# Antibody variants against a Streptococcus suis bacteriocin immunity protein

This site on the bacteriocin immunity protein of Streptococcus suis posed a problem of mixed chemistry. Nonpolar side chains on its helices lay beside an arginine and lysines, next to a loop carrying proline, asparagine and threonine. An antibody Fv had to cover the greasy surface while leaving the polar groups either hydrated or paired.

Target sequence: METREKIMEELINLILNPTTTAEERKLLVAYKQEFERTRDTERTILALAESIRKLAVRNVFYRISLSPGLSQFYKKISAYGEWEKNLGRGLIATGIIR

Starting Fv: VH: QVQLVQSGAEVKKPGASVKVSCKAFGYTFTDAVIHWVRQAPGQGLEWVGWINPENGQTNYAQKFQGRVTMTRDTSISTAYMELSRLRSDDTAVYYCARNPYGRVEMDIWGQGTMVTVSS VL: DIQMTQSPSSVSASVGDRVTIACRASESVDFLLNWYQQRPGKAPQLLIYAANKLQSGVPSRFSGSGSGTDFTLTINSLQPEDFATYYCQQQFGDPITFGGGTKLEIK

Predicted starting complex, target first:
């Protein structure tokens, strides 16, 4: 399985989802461009997961949730990192990520 | 033979409300977002908002926040837009438009509903 | 809000002419730019999506190009049915916004 190619496919699908928010789309496009620029797939995945986490935490202050597609994607990519697994569970338990 | 069929023209007085319907044919209603777009006479196109028929989630342009309500009835494949506290500058043709998942475009439009607000 | 500026606002042309219409976004919309045709008294119809992809059933004389902030719709060999108003539309930002339109008139 080509992890980089699968992540790129999911990024494009989320960018093309009409319910993805403008803020989310901006983040996803930035990381699509970063994956095209670099060969360091694992570091880029971890940075993407952290950026989504920061967005999810910030959204609590505005009483909104991540879009369902991005929430599902975050759960998938956070499984690649041990420290991300524990943080992801905390976000799910608090309802920040559904 | 995908199509969206809208309710008929409405004439309203300032301060009233209007509710426009948009019935979907030829596709699974919950597989696409429905946008609402209006066009004042002789003017360009203005996005009002969208509704996700699957779960009822909406997103309204800030200009309409507090005056517009979008709903749907999945049992009859119909979306609705209600605009309240009408004023003369709400006079426009109101269109519904389909946006399938996996795309960011409005591929099929309803025929439009003329809403006239006059005293 | 992302402002979409179309130019020209109107153009007069003859059947058989080649016409180009420009659309500029106030900030990048990446490839999420669509073009619509609206004939008088009719609903808009999708022509081009994702900047350069031709909608099913649209004649190949229509083409789109550009990315980021600068986009162009080109109509080769104008036909009588092409005299209409054309709108660009971005779906990257919130709110969704349209250009002001370009009215294509018969000379």
């Amino acid at each position: 399985m080509e992890t980089r190619e699968k992540i790129m496919e999911e990024l494009i699908n989320l960018i093309l989802n009409p319910t993805t928010t403008a803020e989310e789309r901006k983040l996803l496009v930035a990381y699509k461009q970063e994956f095209e620029r670099t060969r360091d797939t694992e570091r880029t995945i971890l940075a993407l997961a952290e950026s989504i986490r920061k967005l999810a935490v910030r959204n609590v202050f505005y009483r909104i949730s991540l879009s369902p597609g991005l929430s599902q994607f975050y759960k998938k990519i956070s499984a690649y990192g041990e420290w991300e697994k524990n943080l992801g569970r905390g976000l799910i338990a608090t309802g920040i990520i559904r | 033979q995908v199509q969206l069929v809208q309710s008929g023209a409405e004439v309203k007085k300032p301060g009233a409300s209007v509710k426009v319907s948009c019935k979907a044919f030829g596709y699974t209603f919950t597989d696409a977002v429905i946008h609402w777009v209006r066009q004042a006479p002789g003017q360009g196109l203005e996005w009002v908002g969208w509704i996700n028929p699957e779960n009822g989630q909406t997103n309204y342009a800030q200009k309409f926040q507090g005056r517009v309500t979008m709903t749907r009835d999945t049992s009859i494949s119909t979306a609705y837009m209600e605009l309240s506290r009408l004023r003369s500058d709400d006079t426009a043709v109101y269109y519904c438009a389909r946006n399938p998942y996996g795309r960011v475009e409005m591929d099929i439009w309803g025929q439009g509903t003329m809403v006239t607000v006059s005293s | 809000d992302i402002q979409m500026t179309q130019s020209p606002s109107s153009v007069s042309a003859s059947v058989g002419d080649r016409v180009t219409i420009a659309c500029r976004a106030s900030e990048s919309v990446d490839f999420l730019l669509n073009w619509y045709q609206q004939r008088p008294g009719k609903a808009p119809q999708l022509l081009i999506y994702a900047a350069n992809k031709l909608q099913s059933g649209v004649p190949s004389r229509f083409s789109g190009s550009g990315s980021g902030t600068d986009f162009t719709l080109t109509i080769n060999s104008l036909q009588p049915e092409d005299f209409a108003t054309y709108y660009c539309q971005q779906q990257f930002g919130d709110p969704i916004t349209f250009g002001g339109g370009t009215k294509l008139e018969i000379k």

Every structure and binding effect described here was computed rather than measured. The prefixes H: and L: mark the antibody's heavy and light chains, and target residues have no prefix. Numbering is sequential along each chain rather than following an antibody scheme. Each mutant was compared with its parent, the best design up to that point.

## H:G102I, H:R103V and L:F92E

In CDR-H3, H:G102 grazed L16 and P18, and H:R103 shared a backbone hydrogen bond with L16. In CDR-L3, L:F92 lay against R25, K26 and V29, with a backbone hydrogen bond to R25. Replacing them together was predicted to impair binding severely.

The mutant could not be placed reliably on the target. Glutamate might seem a match for the basic helix, but it sacrificed a broad nonpolar face. Its effect could not be separated from that of the heavy-chain mutations.

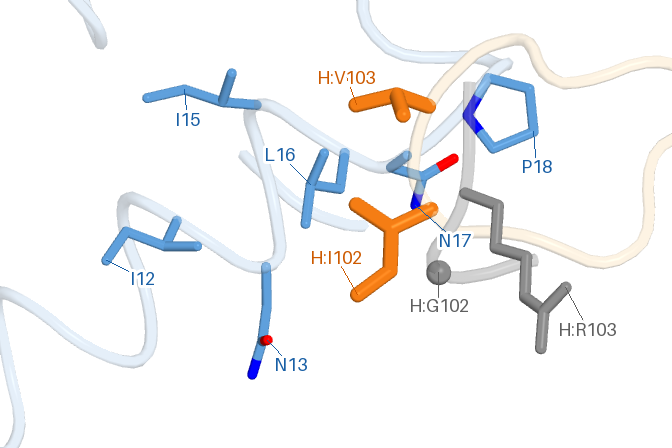
H:G102I and H:R103V overlaid on the parent's pose near I15, L16, N17 and P18, with old side chains gray, new ones orange and target residues blue. Each close-up shows one of several predicted models, with close polar atoms joined by dashes; a bond that most other predictions lack is treated as absent in the text.

## L:F92R

Arginine alone replaced the phenylalanine resting on R25, K26 and V29. This was expected to hurt binding badly, and no dependable complex emerged. A positive charge beside R25 and K26 probably added repulsion to the cost of losing the ring.

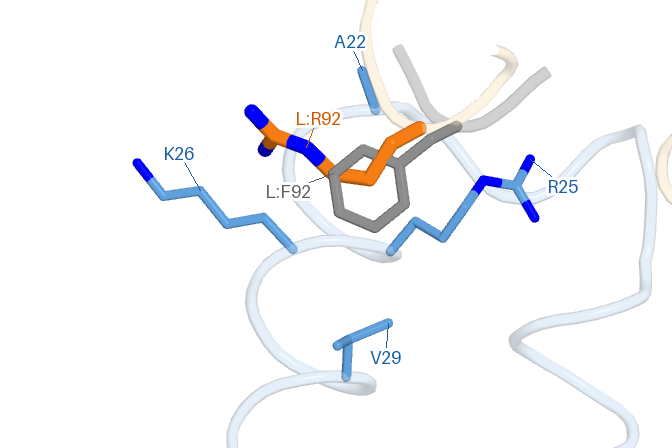
L:F92R with target residues A22, R25, K26 and V29.

## H:Y101M

H:Y101 in CDR-H3 sat against P18 in the target's loop. Methionine here was predicted to improve binding, and the mutant became the parent.

The new side chain touched the same proline, so the contacts did not explain the gain. A flexible thioether may have fitted the loop more easily than a rigid phenol.

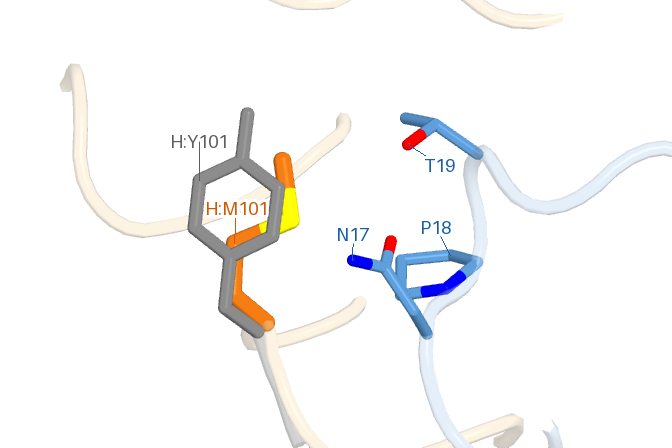
H:Y101M beside N17, P18 and T19.

## L:F92W

Tryptophan enlarged the aromatic group covering R25, K26 and V29. Binding was predicted to be greatly impaired, and the antibody's placement became uncertain. Aromatic character was evidently insufficient. The fused rings may have been too large to lie on the helix while the backbone stayed near R25.

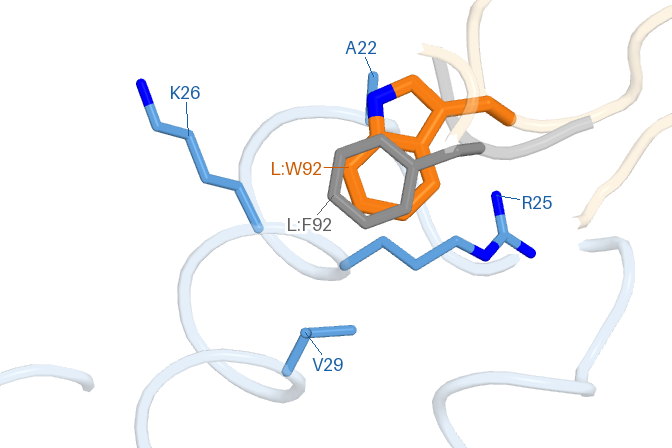
L:F92W with A22, R25, K26 and V29.

## L:D30L

In the parent, L:D30 of CDR-L1 touched V29, formed a salt bridge with K32 and hydrogen-bonded to Q33. Changing it to leucine was expected to hurt binding substantially.

The mutant had no trustworthy bound arrangement. Leucine could in principle suit V29, but it could replace neither polar interaction, which suggested that the carboxylate mattered at this edge of the site.

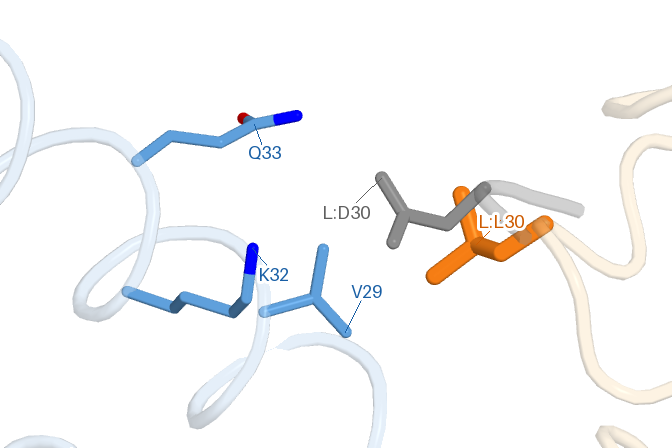
L:D30L near V29, K32 and Q33.

## H:N99Q

H:N99, at the start of CDR-H3, rested on P18, and glutamine extended its amide by a methylene. On this parent, the mutation was predicted to impair binding sharply.

H:Q99 still touched P18, but the backbone hydrogen bond between H:R103 and L16 disappeared. In these surroundings, the longer side chain may have shifted the loop without supplying a replacement bond.

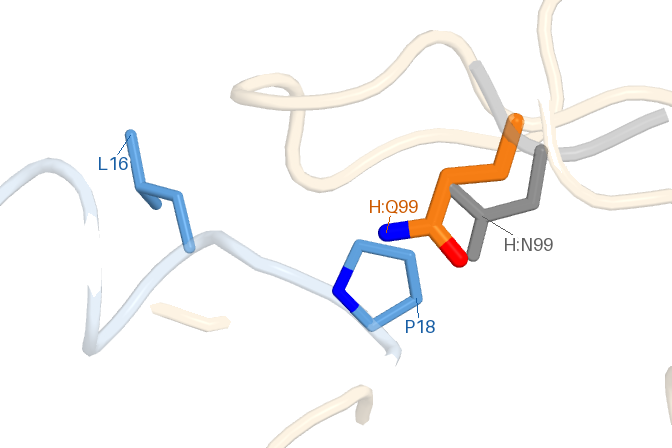
H:N99Q beside L16 and P18.

## H:V33F

The compact H:V33 in CDR-H1, another neighbor of P18, became phenylalanine. The mutation was expected to hurt binding a great deal.

The ring reached P18 and T19, H:W50 gained contact with P18, and L:E27 formed a salt bridge with K26. However, H:N99 and H:M101 both left P18, and H:R103 lost its backbone bond to L16. The added bulk seemed to have displaced CDR-H3, at a cost that the new contacts did not repay.

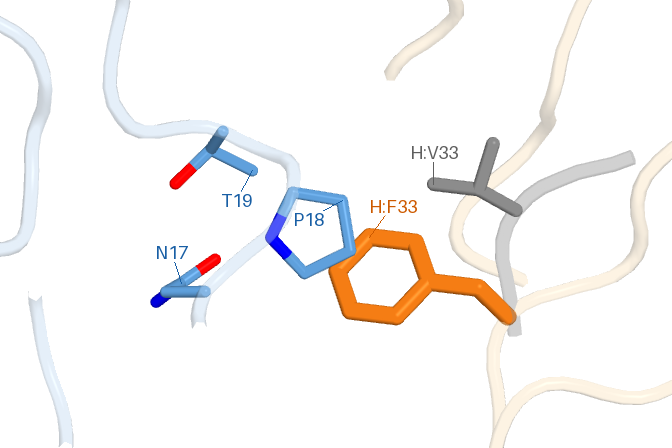
H:V33F with N17, P18 and T19.

## H:G102T, L:L32N and L:D94T

L:L32 in CDR-L1 nestled against I15 and R25. The other positions were more peripheral, with H:G102 skimming L16 and P18, and L:D94 of CDR-L3 just reaching A22. The combination was predicted to impair binding heavily.

Its position on the target was unresolved. Putting a polar amide against I15 was a plausible cause, although no mutant tested L:L32N alone.

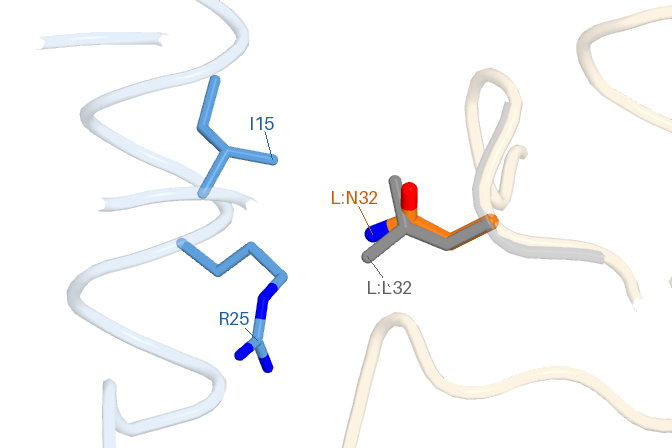
L:L32N overlaid on the parent's pose beside I15 and R25.

## H:G102F, L:Q91W and L:F92W

Large aromatics replaced H:G102, loosely adjacent to L16 and P18; L:Q91, in light contact with P18 and R25; and L:F92, seated on R25, K26 and V29. Together they were expected to hurt binding severely.

No credible complex was obtained. L:F92W had already been very damaging alone, so the result said little about the other mutations, though neighboring tryptophans could have crowded CDR-L3.

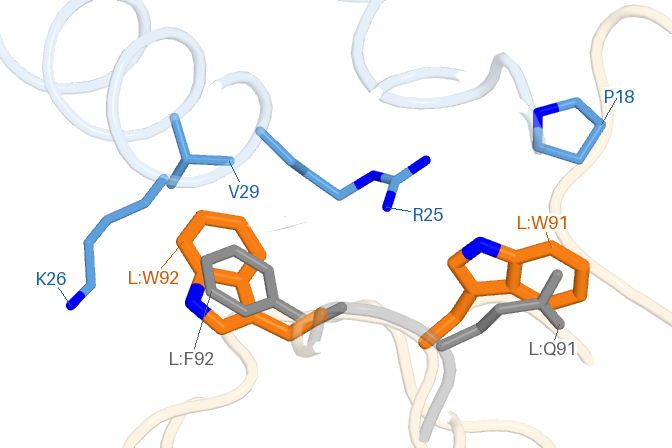
L:Q91W and L:F92W overlaid on the parent's pose with P18, R25, K26 and V29.

## L:F92S

This mutation exchanged the ring over R25, K26 and V29 for a small polar side chain. It was predicted to impair binding, though less drastically than arginine or tryptophan had.

L:S92 only brushed A22 and R25 and lacked the backbone hydrogen bond, while H:N52 picked up contact with T19. Serine was probably small enough to be accommodated but too small to cover the helix.

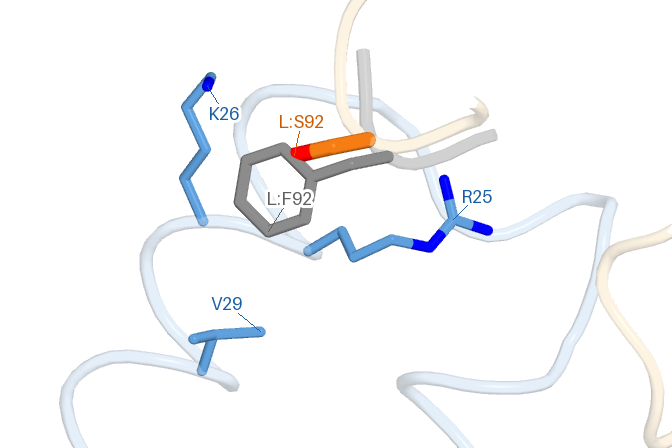
L:F92S near R25, K26 and V29.

## H:P100I, H:M101F and H:G102N

Within this stretch of CDR-H3, H:M101 leaned on P18, H:P100 grazed it, and H:G102 lay at the fringe of L16 and P18. Rewriting the stretch was predicted to leave binding about the same, so the parent was kept.

H:I100 remained marginal, H:F101 lay on T19 instead of P18, and H:N102 reached N13. The backbone bond from H:R103 to L16 was lost. Gains and losses may have cancelled.

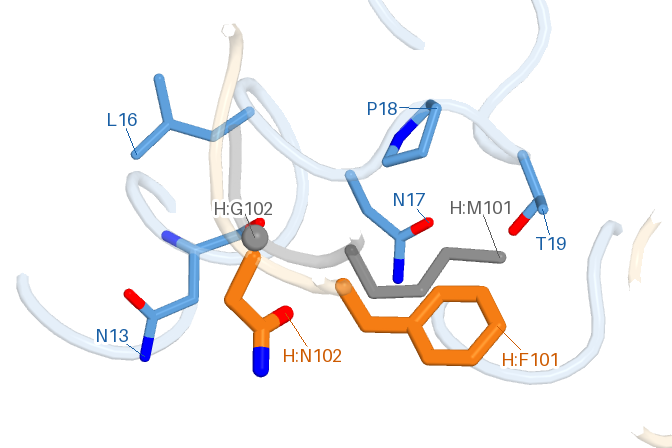
H:M101F and H:G102N with N13, L16, N17, P18 and T19.

## H:G102M

Methionine added a long side chain where glycine had scarcely met L16 and P18. It was expected neither to help nor to hurt appreciably, and was not retained.

H:M102 settled against N13. The position apparently had room, but a nonpolar contact with a polar amide may have offered little.

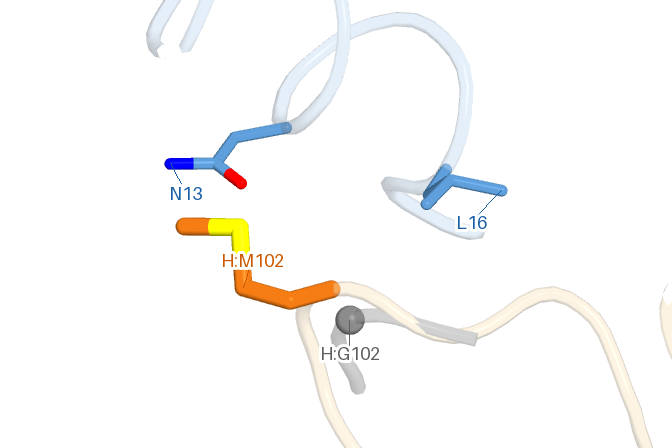
H:G102M beside N13 and L16.

## H:G102N

The same glycine at the edge of L16 and P18 became asparagine, this time with its neighbors unchanged. The mutation was predicted to improve binding and joined H:Y101M in the parent.

H:N102 made only glancing contact with L16, but H:M101 now extended to T19 as well as P18. The benefit may therefore have been indirect, with asparagine favoring a loop shape that seated the methionine better. That could also explain the lack of a net gain when H:P100 and H:M101 were replaced alongside it.

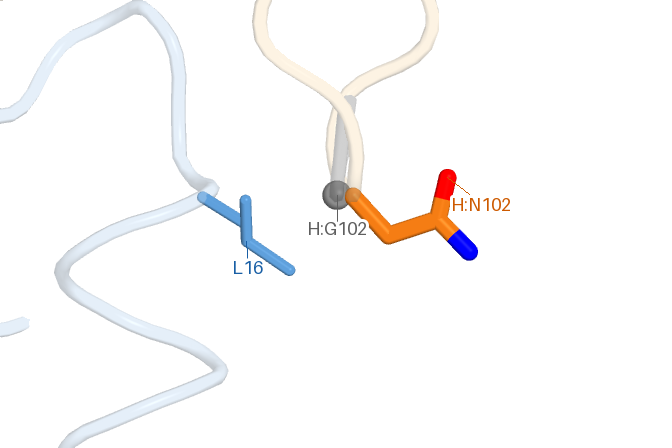
H:G102N next to L16.

## L:F92P

In the new parent, L:F92 still covered R25, K26 and V29. Proline in its place was expected to hurt binding greatly, and the complex could not be modelled with confidence. Besides removing the aromatic surface, proline restricts the backbone and may have distorted CDR-L3.

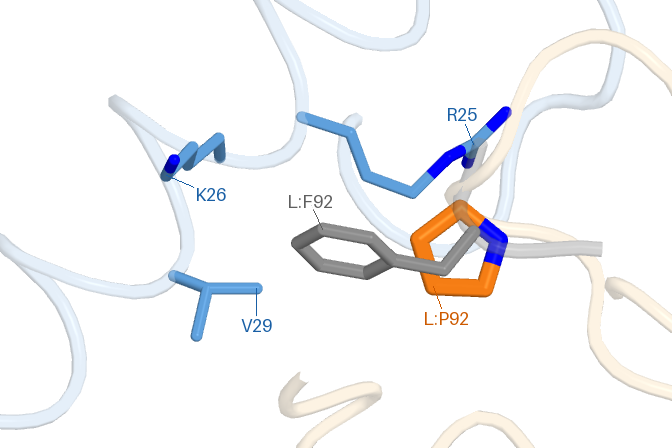
L:F92P with R25, K26 and V29.

## H:M101D, H:V104I and L:F92D

Aspartates replaced H:M101, on P18 and T19, and L:F92, on R25, K26 and V29. Isoleucine enlarged H:V104, which abutted L16. These mutations were predicted to impair binding strongly.

No reliable placement was found. The aspartates were the likelier culprits, since each put a strongly hydrated charge where a nonpolar side chain had lain, but none of the mutations was tested separately.

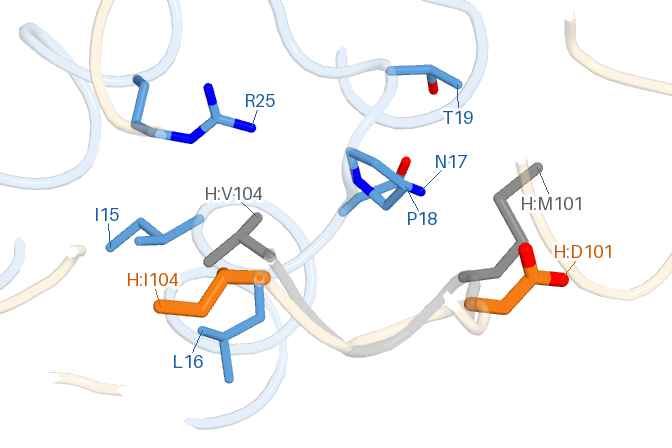
H:M101D and H:V104I overlaid on the parent's pose near I15, L16, P18, T19 and R25.

## H:N99Q, L:Q91A and L:P95A

H:N99 lay against P18. In CDR-L3, L:Q91 made a backbone hydrogen bond to R25, while L:P95 had no persistent target contact. The combined mutations were expected to help binding, and all were carried forward.

H:Q99 kept its contact with P18 and hydrogen-bonded to the backbone of L16. H:M101 reached N17, L:F31 reached K32, and L:D94 bonded to the backbone of A22. In exchange, L:A91 only grazed R25, H:R103 lost its bond to L16, L:D30 lost its bond to Q33, and L:F92 left V29.

H:N99Q alone had also cost the H:R103 bond, but here glutamine supplied a substitute. The alanines may have let CDR-L3 relax and the interface settle differently. This parent also carried H:G102N, however, so no single mutation could be credited with the reversal.

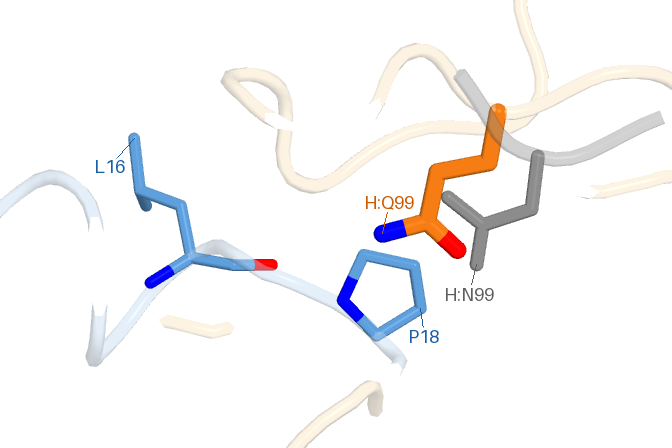
H:N99Q with target residues L16 and P18.

## The final design

The best design overall had this sequence: VH: QVQLVQSGAEVKKPGASVKVSCKAFGYTFTDAVIHWVRQAPGQGLEWVGWINPENGQTNYAQKFQGRVTMTRDTSISTAYMELSRLRSDDTAVYYCARQPMNRVEMDIWGQGTMVTVSS VL: DIQMTQSPSSVSASVGDRVTIACRASESVDFLLNWYQQRPGKAPQLLIYAANKLQSGVPSRFSGSGSGTDFTLTINSLQPEDFATYYCQQAFGDAITFGGGTKLEIK

It carried H:N99Q, H:Y101M, H:G102N, L:Q91A and L:P95A. Together these were predicted to improve binding greatly over the starting Fv, and the interface was modelled with confidence.

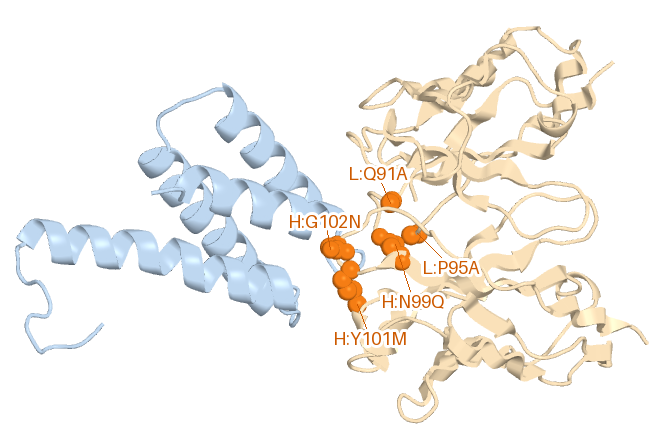
The final complex, with the target pale blue, the antibody pale orange and side chains that differ from the start as orange spheres.

## What the target wanted from a binder

Around L16 to T19, the predictions favored a close heavy-chain fit: compact H:V33 on P18, flexible, nonpolar H:M101 across N17 to T19, and asparagine beside it at H:102. H:W50 on T19 and H:V104 on L16 completed this surface, though neither was varied alone. Glutamine at H:99 was favored only in the setting where it bonded to the L16 backbone, with H:N102, L:A91 and L:A95 present.

On the helices, the predictions favored phenylalanine at L:92 against R25 and K26 over every replacement tried, and aspartate over leucine at L:30, near V29 and K32. L:F31 and L:L32 provided nonpolar cover around I15, while L:D94 engaged the backbone of A22.

The changes to avoid were aromatic bulk at H:33, a nonpolar substitute for L:D30, and a charged, larger, much smaller or backbone-constraining residue at L:92. Extra contacts alone did not ensure better predicted binding, particularly when CDR-H3 gave up its hold on L16 and P18 in return.